Editing a nanobody against a Tamlana nuclear transport factor 2 family protein

Target, a nuclear transport factor 2 family protein from Tamlana: MNKLIENISDINDLILQGKILEAFDLYYDDNVVIQENNKEGCLGKSENRKQIKRFVEAITEFRSAKPLHVTIGERITMVEWQFDLLHKTRGALNIKKVIVQEWRNNKIIGERQYFGA

Starting nanobody, numbered sequentially along the chain: QVQLVESGGGLVQPGGSLRLSCAASGSISSFSLVGWYRQAPGEQRESVASMIRKGYTKYADSVKGRFTISRDNAKNTVALQMNSLKPEDTAVYYCHAISVSYDGSEDYWGQGTQVTVSS

Backbone model:
Amino acid sequence: MNKLIENISDINDLILQGKILEAFDLYYDDNVVIQENNKEGCLGKSENRKQIKRFVEAITEFRSAKPLHVTIGERITMVEWQFDLLHKTRGALNIKKVIVQEWRNNKIIGERQYFGA
Amino acid sequence: QVQLVESGGGLVQPGGSLRLSCAASGSISSFSLVGWYRQAPGEQRESVASMIRKGYTKYADSVKGRFTISRDNAKNTVALQMNSLKPEDTAVYYCHAISVSYDGSEDYWGQGTQVTVSS
């Protein structure tokens, strides 16, 4: 329990610095599944890293990231984020997203992201 | 409730050095992020350097290798050592901290200290 609090705090701290790939590399399981809304989940750390890298590289300005709420259960964490980003081709993105993460052996094995259209 | 107070700004010649310090009224080790922003006239405020709880640092590309952020938990201060200063570093420098709790996050800002690099 105390280790989970430390781990989610460290992830959230890294995101405050825009260190999204670093947080991913440190805390995600090799076989992680990440799912956005109702889309089919993406299996595996390597394939998910490619998708995250493409998104991160398209950000021209990381204006802010704010955790609005943090909930920590026994093996599940939920963080409501507000992001204000400038995207290379999409312009200003103001994203409110709930990220639900399932943990095992101090690694994220599953993540579900919920956000509006 | 949380107050951040900067010191150490001033006028310096190109190539010179300054050390900025920020004193916090709360425990500086409890902040998720501490750091420095700067704003030149007519420009947007930009992040210069930051440090998170575990000590990972981040620097703007324009200051890498010249500026060093450090934290002294015993003195409850965060500092910015600025070496090899250039006229382009002229700006008001702001101490910044973020606290994160169960109920969200709070940003704290100092009043700012002027740094002027000019012959």

None of these binders has been made or tested, so every structure and binding effect is a prediction.

Mutant 1. Problem: What's the verdict on R53E? Solution: Unfavourable, with far weaker predicted binding. In the starting design, Arg53 in CDR2 forms a salt bridge with Asp13 on a target helix. Glutamate reverses the charge, and the mutant has no reliable bound arrangement. The edit probably turns an attraction into repulsion between carboxylates. The starting design remains the incumbent, the best so far and the basis for the next edit.

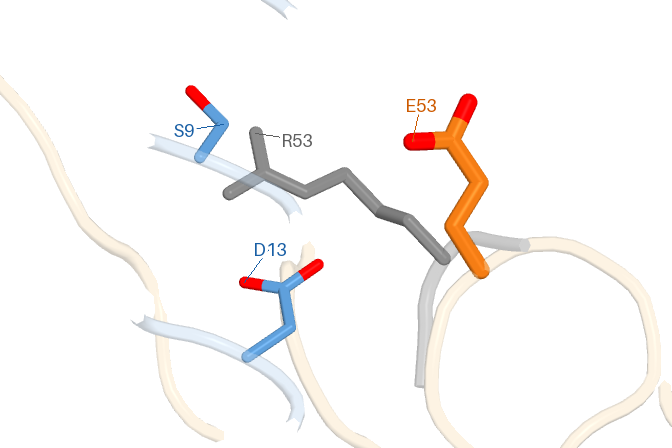
R53E overlaid on the incumbent's pose near target Ser9 and Asp13, with the old side chain gray, the new one orange and target residues blue. Only one of the repeated predictions is pictured each time, with dashes for its possible hydrogen bonds; only those that persist from model to model count as bonds in the text.

Mutant 2. Problem: How would you characterise the impact of S32K on the bound state? Solution: The modelled bound state is greatly destabilised. Ser32 in CDR1 hydrogen-bonds to the target's Asp13, whereas the lysine mutant cannot be placed with confidence. A positive charge near aspartate looks attractive, but lysine is probably too long for a spot where a short hydroxyl already reaches its partner. Ser32 stays.

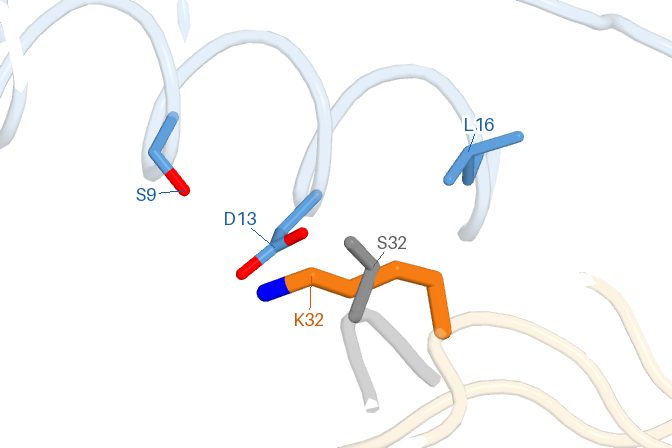
S32K with target Ser9, Asp13 and Leu16.

Mutant 3. Problem: How should D107L be ranked against the incumbent in binding the target? Solution: Far below it in predicted binding. Asp107 in CDR3 makes a salt bridge with Lys66 on a target strand. With leucine, no dependable complex emerges. Leucine cannot pair with that charge, and it may also leave a hydrophobic group exposed to water. Asp107 is retained.

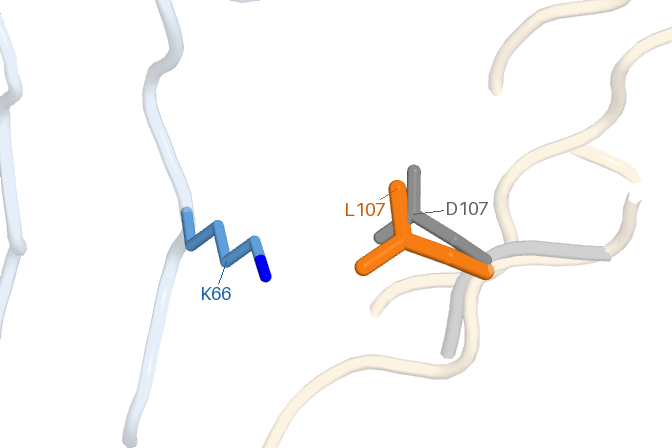
D107L overlaid on the incumbent's pose, with target Lys66.

Mutant 4. Problem: Suppose K58W is swapped in. Would that be an upgrade for binding? Solution: No, a large predicted downgrade. Lys58 in CDR2 lies against the target's Gln17 and hydrogen-bonds to its backbone. The tryptophan mutant's position on the target is uncertain. A broad, rigid ring presumably cannot copy the way flexible lysine runs along a neighbour and delivers a donor at its tip. The edit is dropped.

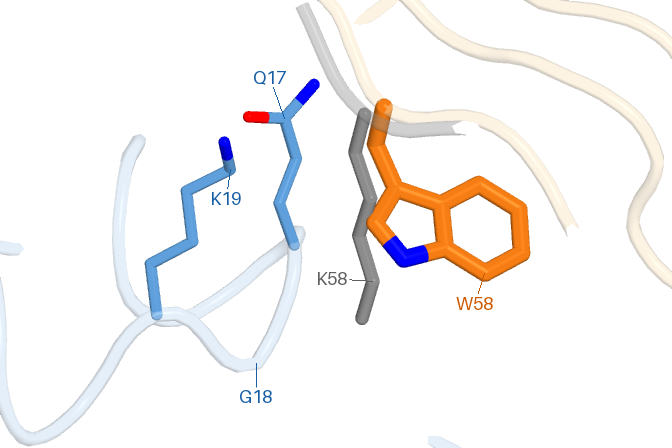
K58W with target Gln17, Gly18 and Lys19.

Mutant 5. Problem: Does D103P bring about stronger binding than the incumbent's? Solution: No, predicted binding weakens. Asp103 in CDR3 only grazes the target's Leu68, yet proline leaves the binder without a convincing fit. So faint a contact does not explain the loss. Proline restricts the backbone and removes its amide hydrogen, which may disturb the loop beside the binder's Gly104, a backbone partner of target Leu68. Asp103 stays.

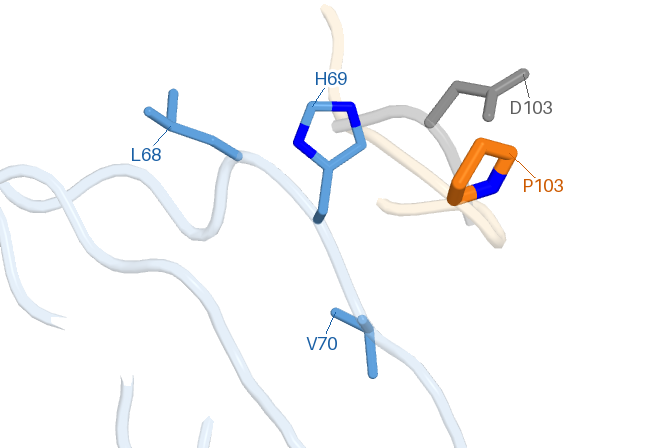
D103P with target Leu68, His69 and Val70.

Mutant 6. Problem: What's the verdict on V100L? Solution: Unfavourable, with binding expected to be much weaker. Val100 in CDR3 rests against the target's Pro67, and the leucine mutant has no well-defined placement. Both side chains are hydrophobic, so shape is the likelier cause: leucine is longer and branches farther from the backbone, which may crowd a site that compact valine fits. Val100 is kept.

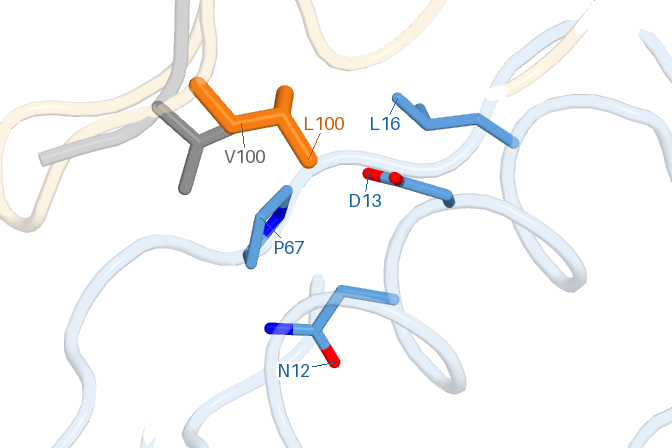
V100L with target Asn12, Asp13, Leu16 and Pro67.

Mutant 7. Problem: What impact does R53N have on the bound state? Solution: It is strongly destabilised in the prediction. Asparagine gives up the salt bridge from the binder's Arg53 to the target's Asp13, and no trustworthy arrangement replaces it. Since a neutral residue also fares badly, repulsion is unlikely to be the whole story for glutamate. Arginine's charge, its reach or both seem to matter, and it stays.

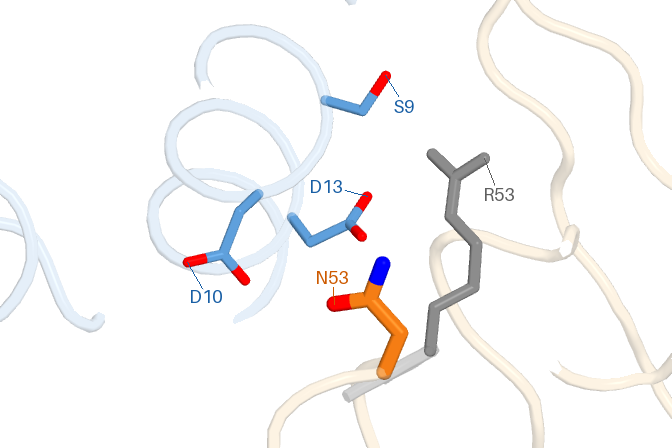
R53N with target Ser9, Asp10 and Asp13.

Mutant 8. Problem: Where does R53F rank against the incumbent? Solution: Far below it for computed binding. Phenylalanine keeps much of the bulk of the binder's Arg53 but cannot form its salt bridge to target Asp13, and the complex becomes uncertain. Acidic, neutral polar and aromatic replacements all lose heavily, which suggests that the charge pair itself is important. The incumbent is unchanged.

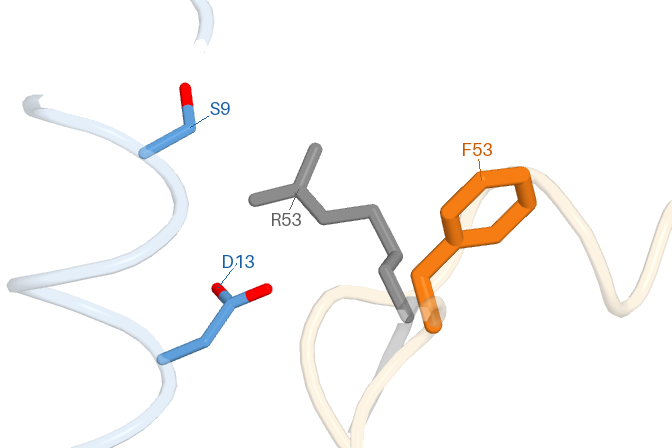
R53F overlaid on the incumbent's pose, with target Ser9 and Asp13.

Mutant 9. Problem: Suppose the binder takes K58Y. Would that be an upgrade? Solution: No, a steep downgrade in predicted binding. The binder's Lys58 both packs against target Gln17 and bonds to its backbone, while tyrosine yields no reliable placement. Like tryptophan, tyrosine can donate a hydrogen bond, so a donor alone appears insufficient. Lysine's flexibility or charge may be what both rings lack, and Lys58 is retained.

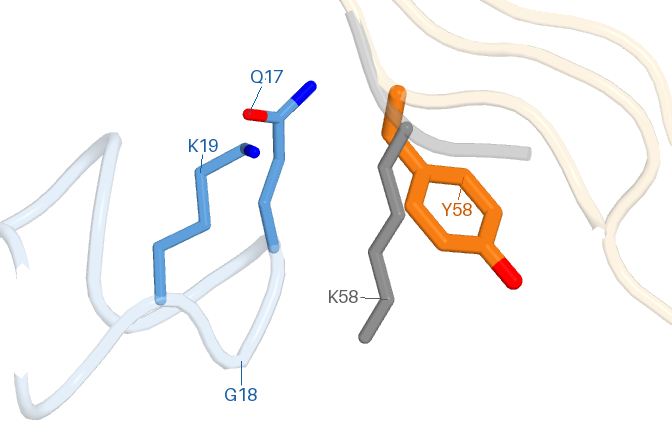
K58Y with target Gln17, Gly18 and Lys19.

Mutant 10. Problem: Does S50G give stronger binding than the incumbent's? Solution: No, modelled binding weakens sharply. Ser50 in CDR2 holds the target's Gln17 through both backbone and side-chain hydrogen bonding. With glycine, it is unclear how the binder would sit. Losing the hydroxyl and loosening the backbone could each contribute, and this edit cannot separate them. Ser50 stays.

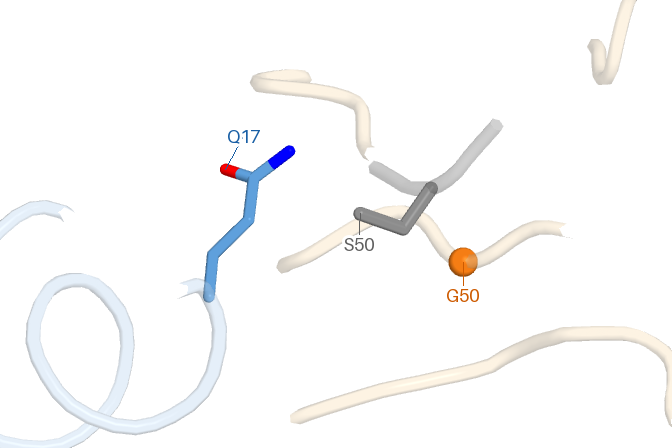
S50G with target Gln17.

Mutant 11. Problem: What's the verdict on Y102E? Solution: Favourable: predicted binding improves. Tyr102 in CDR3 only brushes the target's His69, Val70 and Thr71, whereas Glu102 forms a backbone-to-backbone hydrogen bond with Val70. Elsewhere, the salt bridge from binder Asp107 to target Lys66 disappears, so its loss alone may not explain the D107L result. Because the new bond uses main-chain atoms, the gain plausibly comes from the loop settling against the target strand, with no evident partner for the added charge. Y102E is carried forward in the new incumbent.

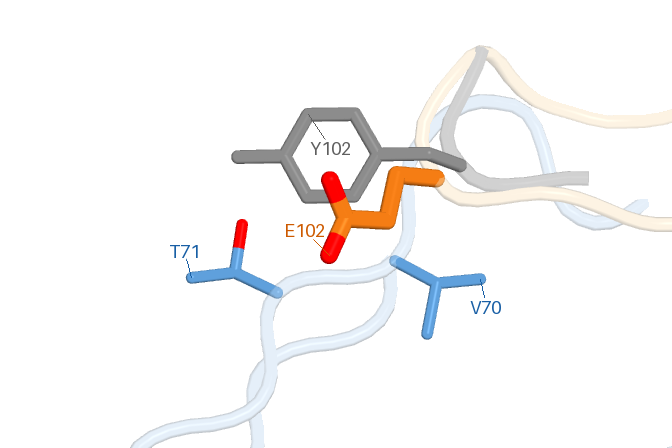
Y102E with target Val70 and Thr71.

Mutant 12. Problem: How would you characterise the effect of I52T on the bound state? Solution: The modelled bound state is stabilised. Ile52 in CDR2 packs against the target's Asp13, Leu14 and Gln17; threonine keeps Asp13 and Gln17 but lets go of Leu14. Around it, the binder's Leu33 now meets target Gln17, and its Arg53 and Thr57 gain backbone hydrogen bonds to target Asp13 and Lys19, respectively. A smaller, more polar side chain probably suits these polar neighbours and lets the loop draw closer. I52T joins Y102E in the incumbent.

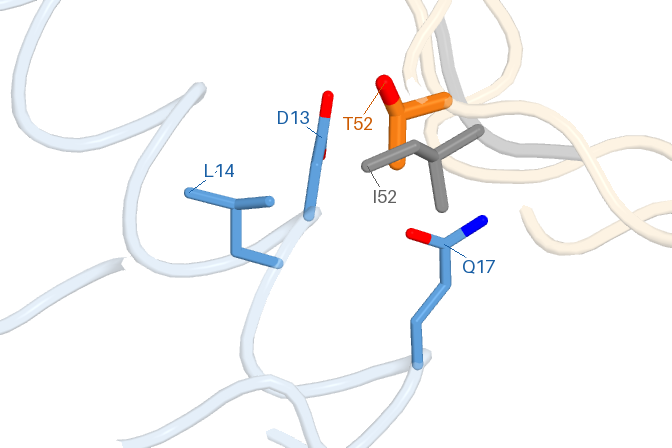
I52T with target Asp13, Leu14 and Gln17.

Mutant 13. Problem: How should V100P be ranked against the incumbent? Solution: Far below it in expected binding. The binder's Val100 sits against target Pro67, and the proline mutant finds no convincing position. Proline is close to valine in size, but its ring changes the packing surface and constrains the CDR3 backbone. Together with the leucine result, this suggests a need for valine's particular shape. Val100 remains.

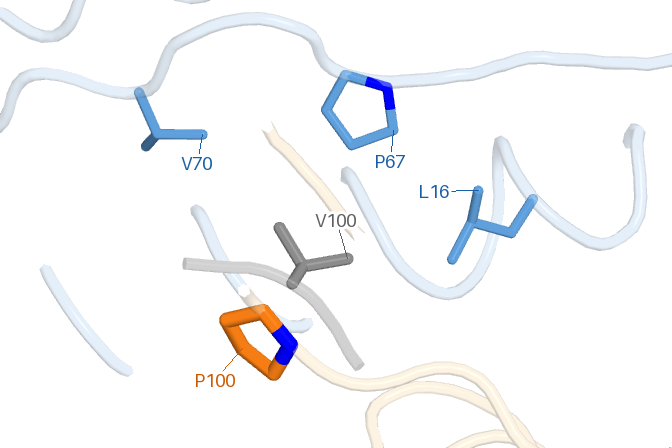
V100P overlaid on the incumbent's pose, with target Leu16, Pro67 and Val70.

Mutant 14. Problem: Suppose S105M is swapped in. Would that be an upgrade for binding? Solution: No, the prediction is more of a wash. Ser105 in CDR3 lies against the target's Pro67 and shares a main-chain hydrogen bond with it. Methionine preserves these and also reaches target Lys66, but the backbone bond from binder Arg53 to target Asp13 is lost. The gain and loss may offset each other. The incumbent keeps Ser105.

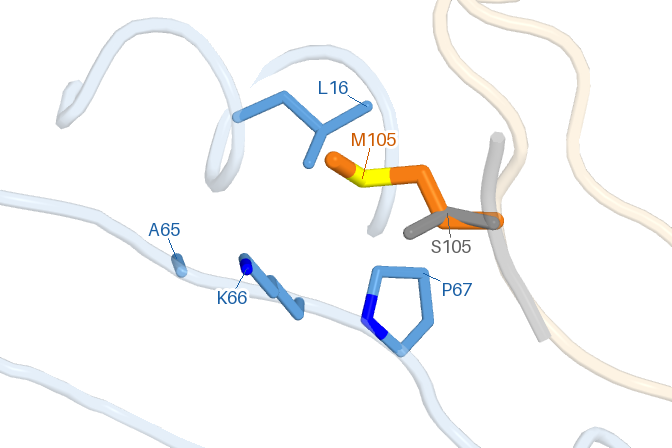
S105M with target Leu16, Ala65, Lys66 and Pro67.

Mutant 15. Problem: Does G104Y bring about stronger binding than the incumbent's? Solution: No, predicted binding is far weaker. Gly104 in CDR3 pairs its backbone with that of the target's Leu68, while the tyrosine mutant cannot be reliably positioned. Glycine allows close approach and backbone angles that other residues find costly, so a large ring probably obstructs or reshapes this pairing. Gly104 stays.

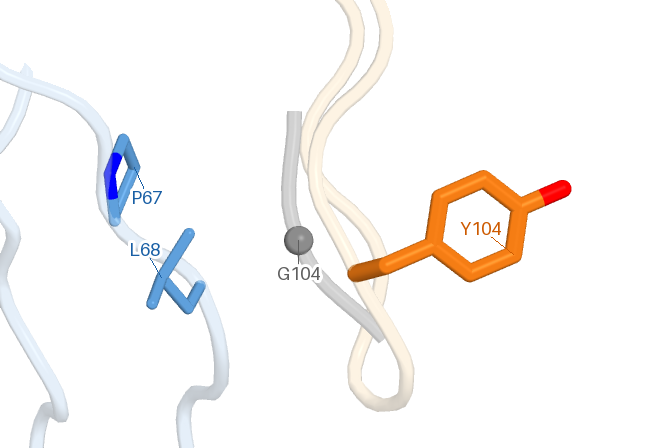
G104Y with target Pro67 and Leu68.

Mutant 16. Problem: What's the verdict on I98R? Solution: Unfavourable, with much weaker computed binding. Ile98 in CDR3 has only marginal contact with the target's Leu16, yet arginine leaves the complex poorly defined. That contact does not account for so large an effect. A long, charged side chain may be hard to accommodate near leucine, or isoleucine may support the binder's own loop. The edit is discarded.

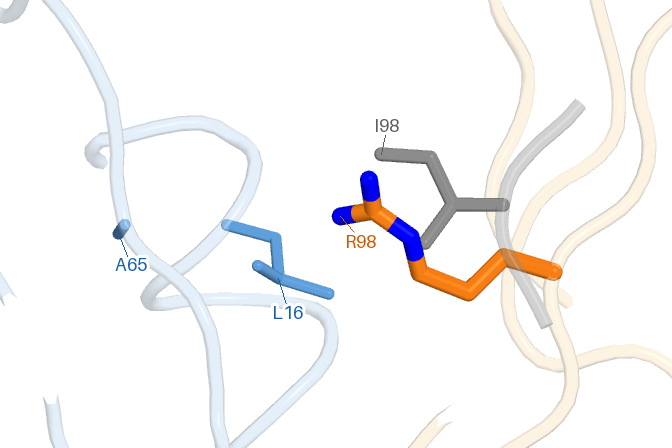
I98R with target Leu16 and Ala65.

Mutant 17. Problem: What does L33Y do to the bound state? Solution: It is predicted to be severely destabilised. In the incumbent, Leu33 in CDR1 nestles against the target's Leu16 and Gln17. With tyrosine, no credible bound arrangement appears. Leucine against leucine is a natural hydrophobic match, and a longer, rigid ring with a polar tip probably fits that space poorly. Leu33 is kept.

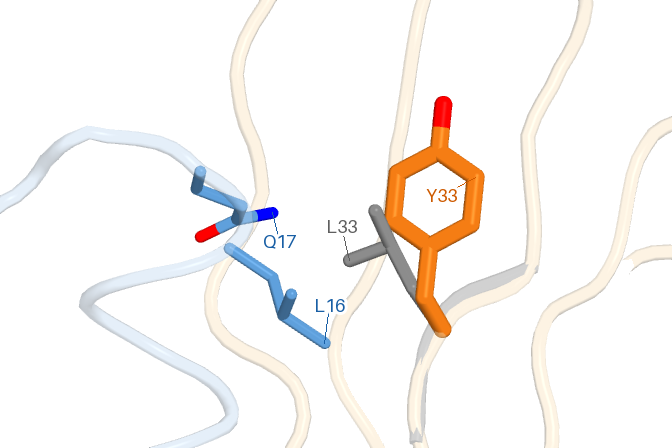
L33Y overlaid on the incumbent's pose, with target Leu16 and Gln17.

Mutant 18. Problem: Where does D103S rank against the incumbent? Solution: About level with it in predicted binding. Asp103 in CDR3 skims the target's Leu68 and His69, and serine does the same. The negative charge seems dispensable, which supports the idea that proline's earlier cost arises from its backbone constraints. The incumbent keeps Asp103.

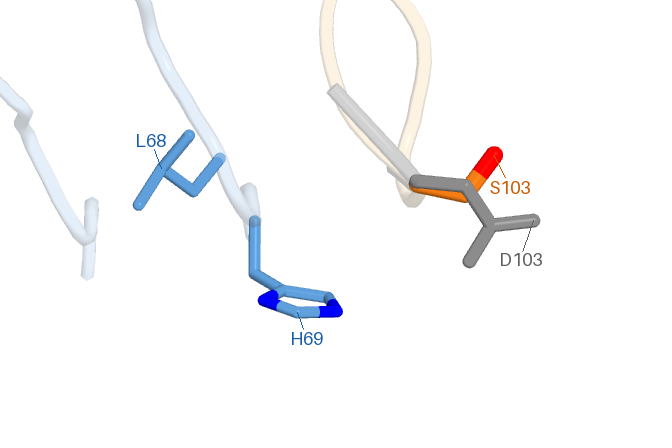
D103S with target Leu68 and His69.

The best design overall carries Y102E and I52T. Its predicted binding is far better than the starting nanobody's, although the modelled interface is only moderately confident.

Final sequence: QVQLVESGGGLVQPGGSLRLSCAASGSISSFSLVGWYRQAPGEQRESVASMTRKGYTKYADSVKGRFTISRDNAKNTVALQMNSLKPEDTAVYYCHAISVSEDGSEDYWGQGTQVTVSS

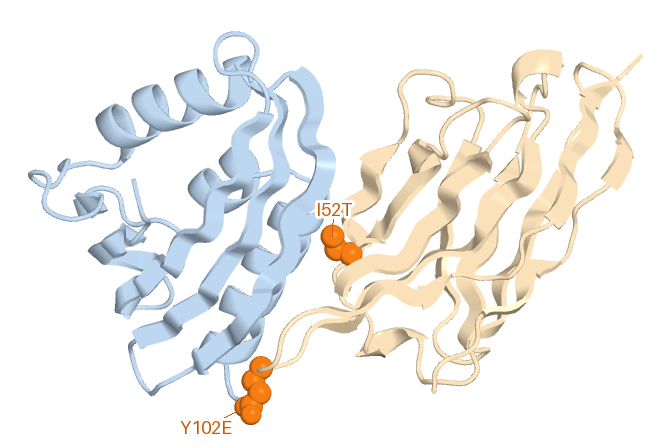
The whole final complex, with the target pale blue, the binder pale orange and the binder's Thr52 and Glu102 side chains as orange spheres.

Along the target's helix, the predictions favour a binder that meets acidic residues with long, positive side chains: Arg53 for target Asp13 and, judging from contacts alone, Lys54 for target Asp10. They favour small polar residues close in, with the binder's Ser32 at target Asp13, Ser50 at target Gln17 and Thr52 against both. The binder's flexible Lys58 also holds target Gln17, and its aliphatic Leu33 covers target Leu16.

Along the target's strand, they favour a CDR3 that pairs backbone to backbone, with Glu102, Gly104 and Ser105 meeting target Val70, Leu68 and Pro67. Compact Val100 supplies packing, and Ile98 and Asp107 are worth keeping, though their roles are less clear. Serine at binder position 103 and methionine at 105 are tolerated without a predicted gain.

The predictions argue against removing the binder's positive charge at 53 or its hydroxyl at 50, adding bulk at 32, 33, 58, 98, 100 or 104, and placing proline at 100 or 103 or leucine at 107. Both favoured edits introduce a smaller, more polar side chain and come with new backbone hydrogen bonding, which suggests that this target rewards a close main-chain fit more than added hydrophobic bulk.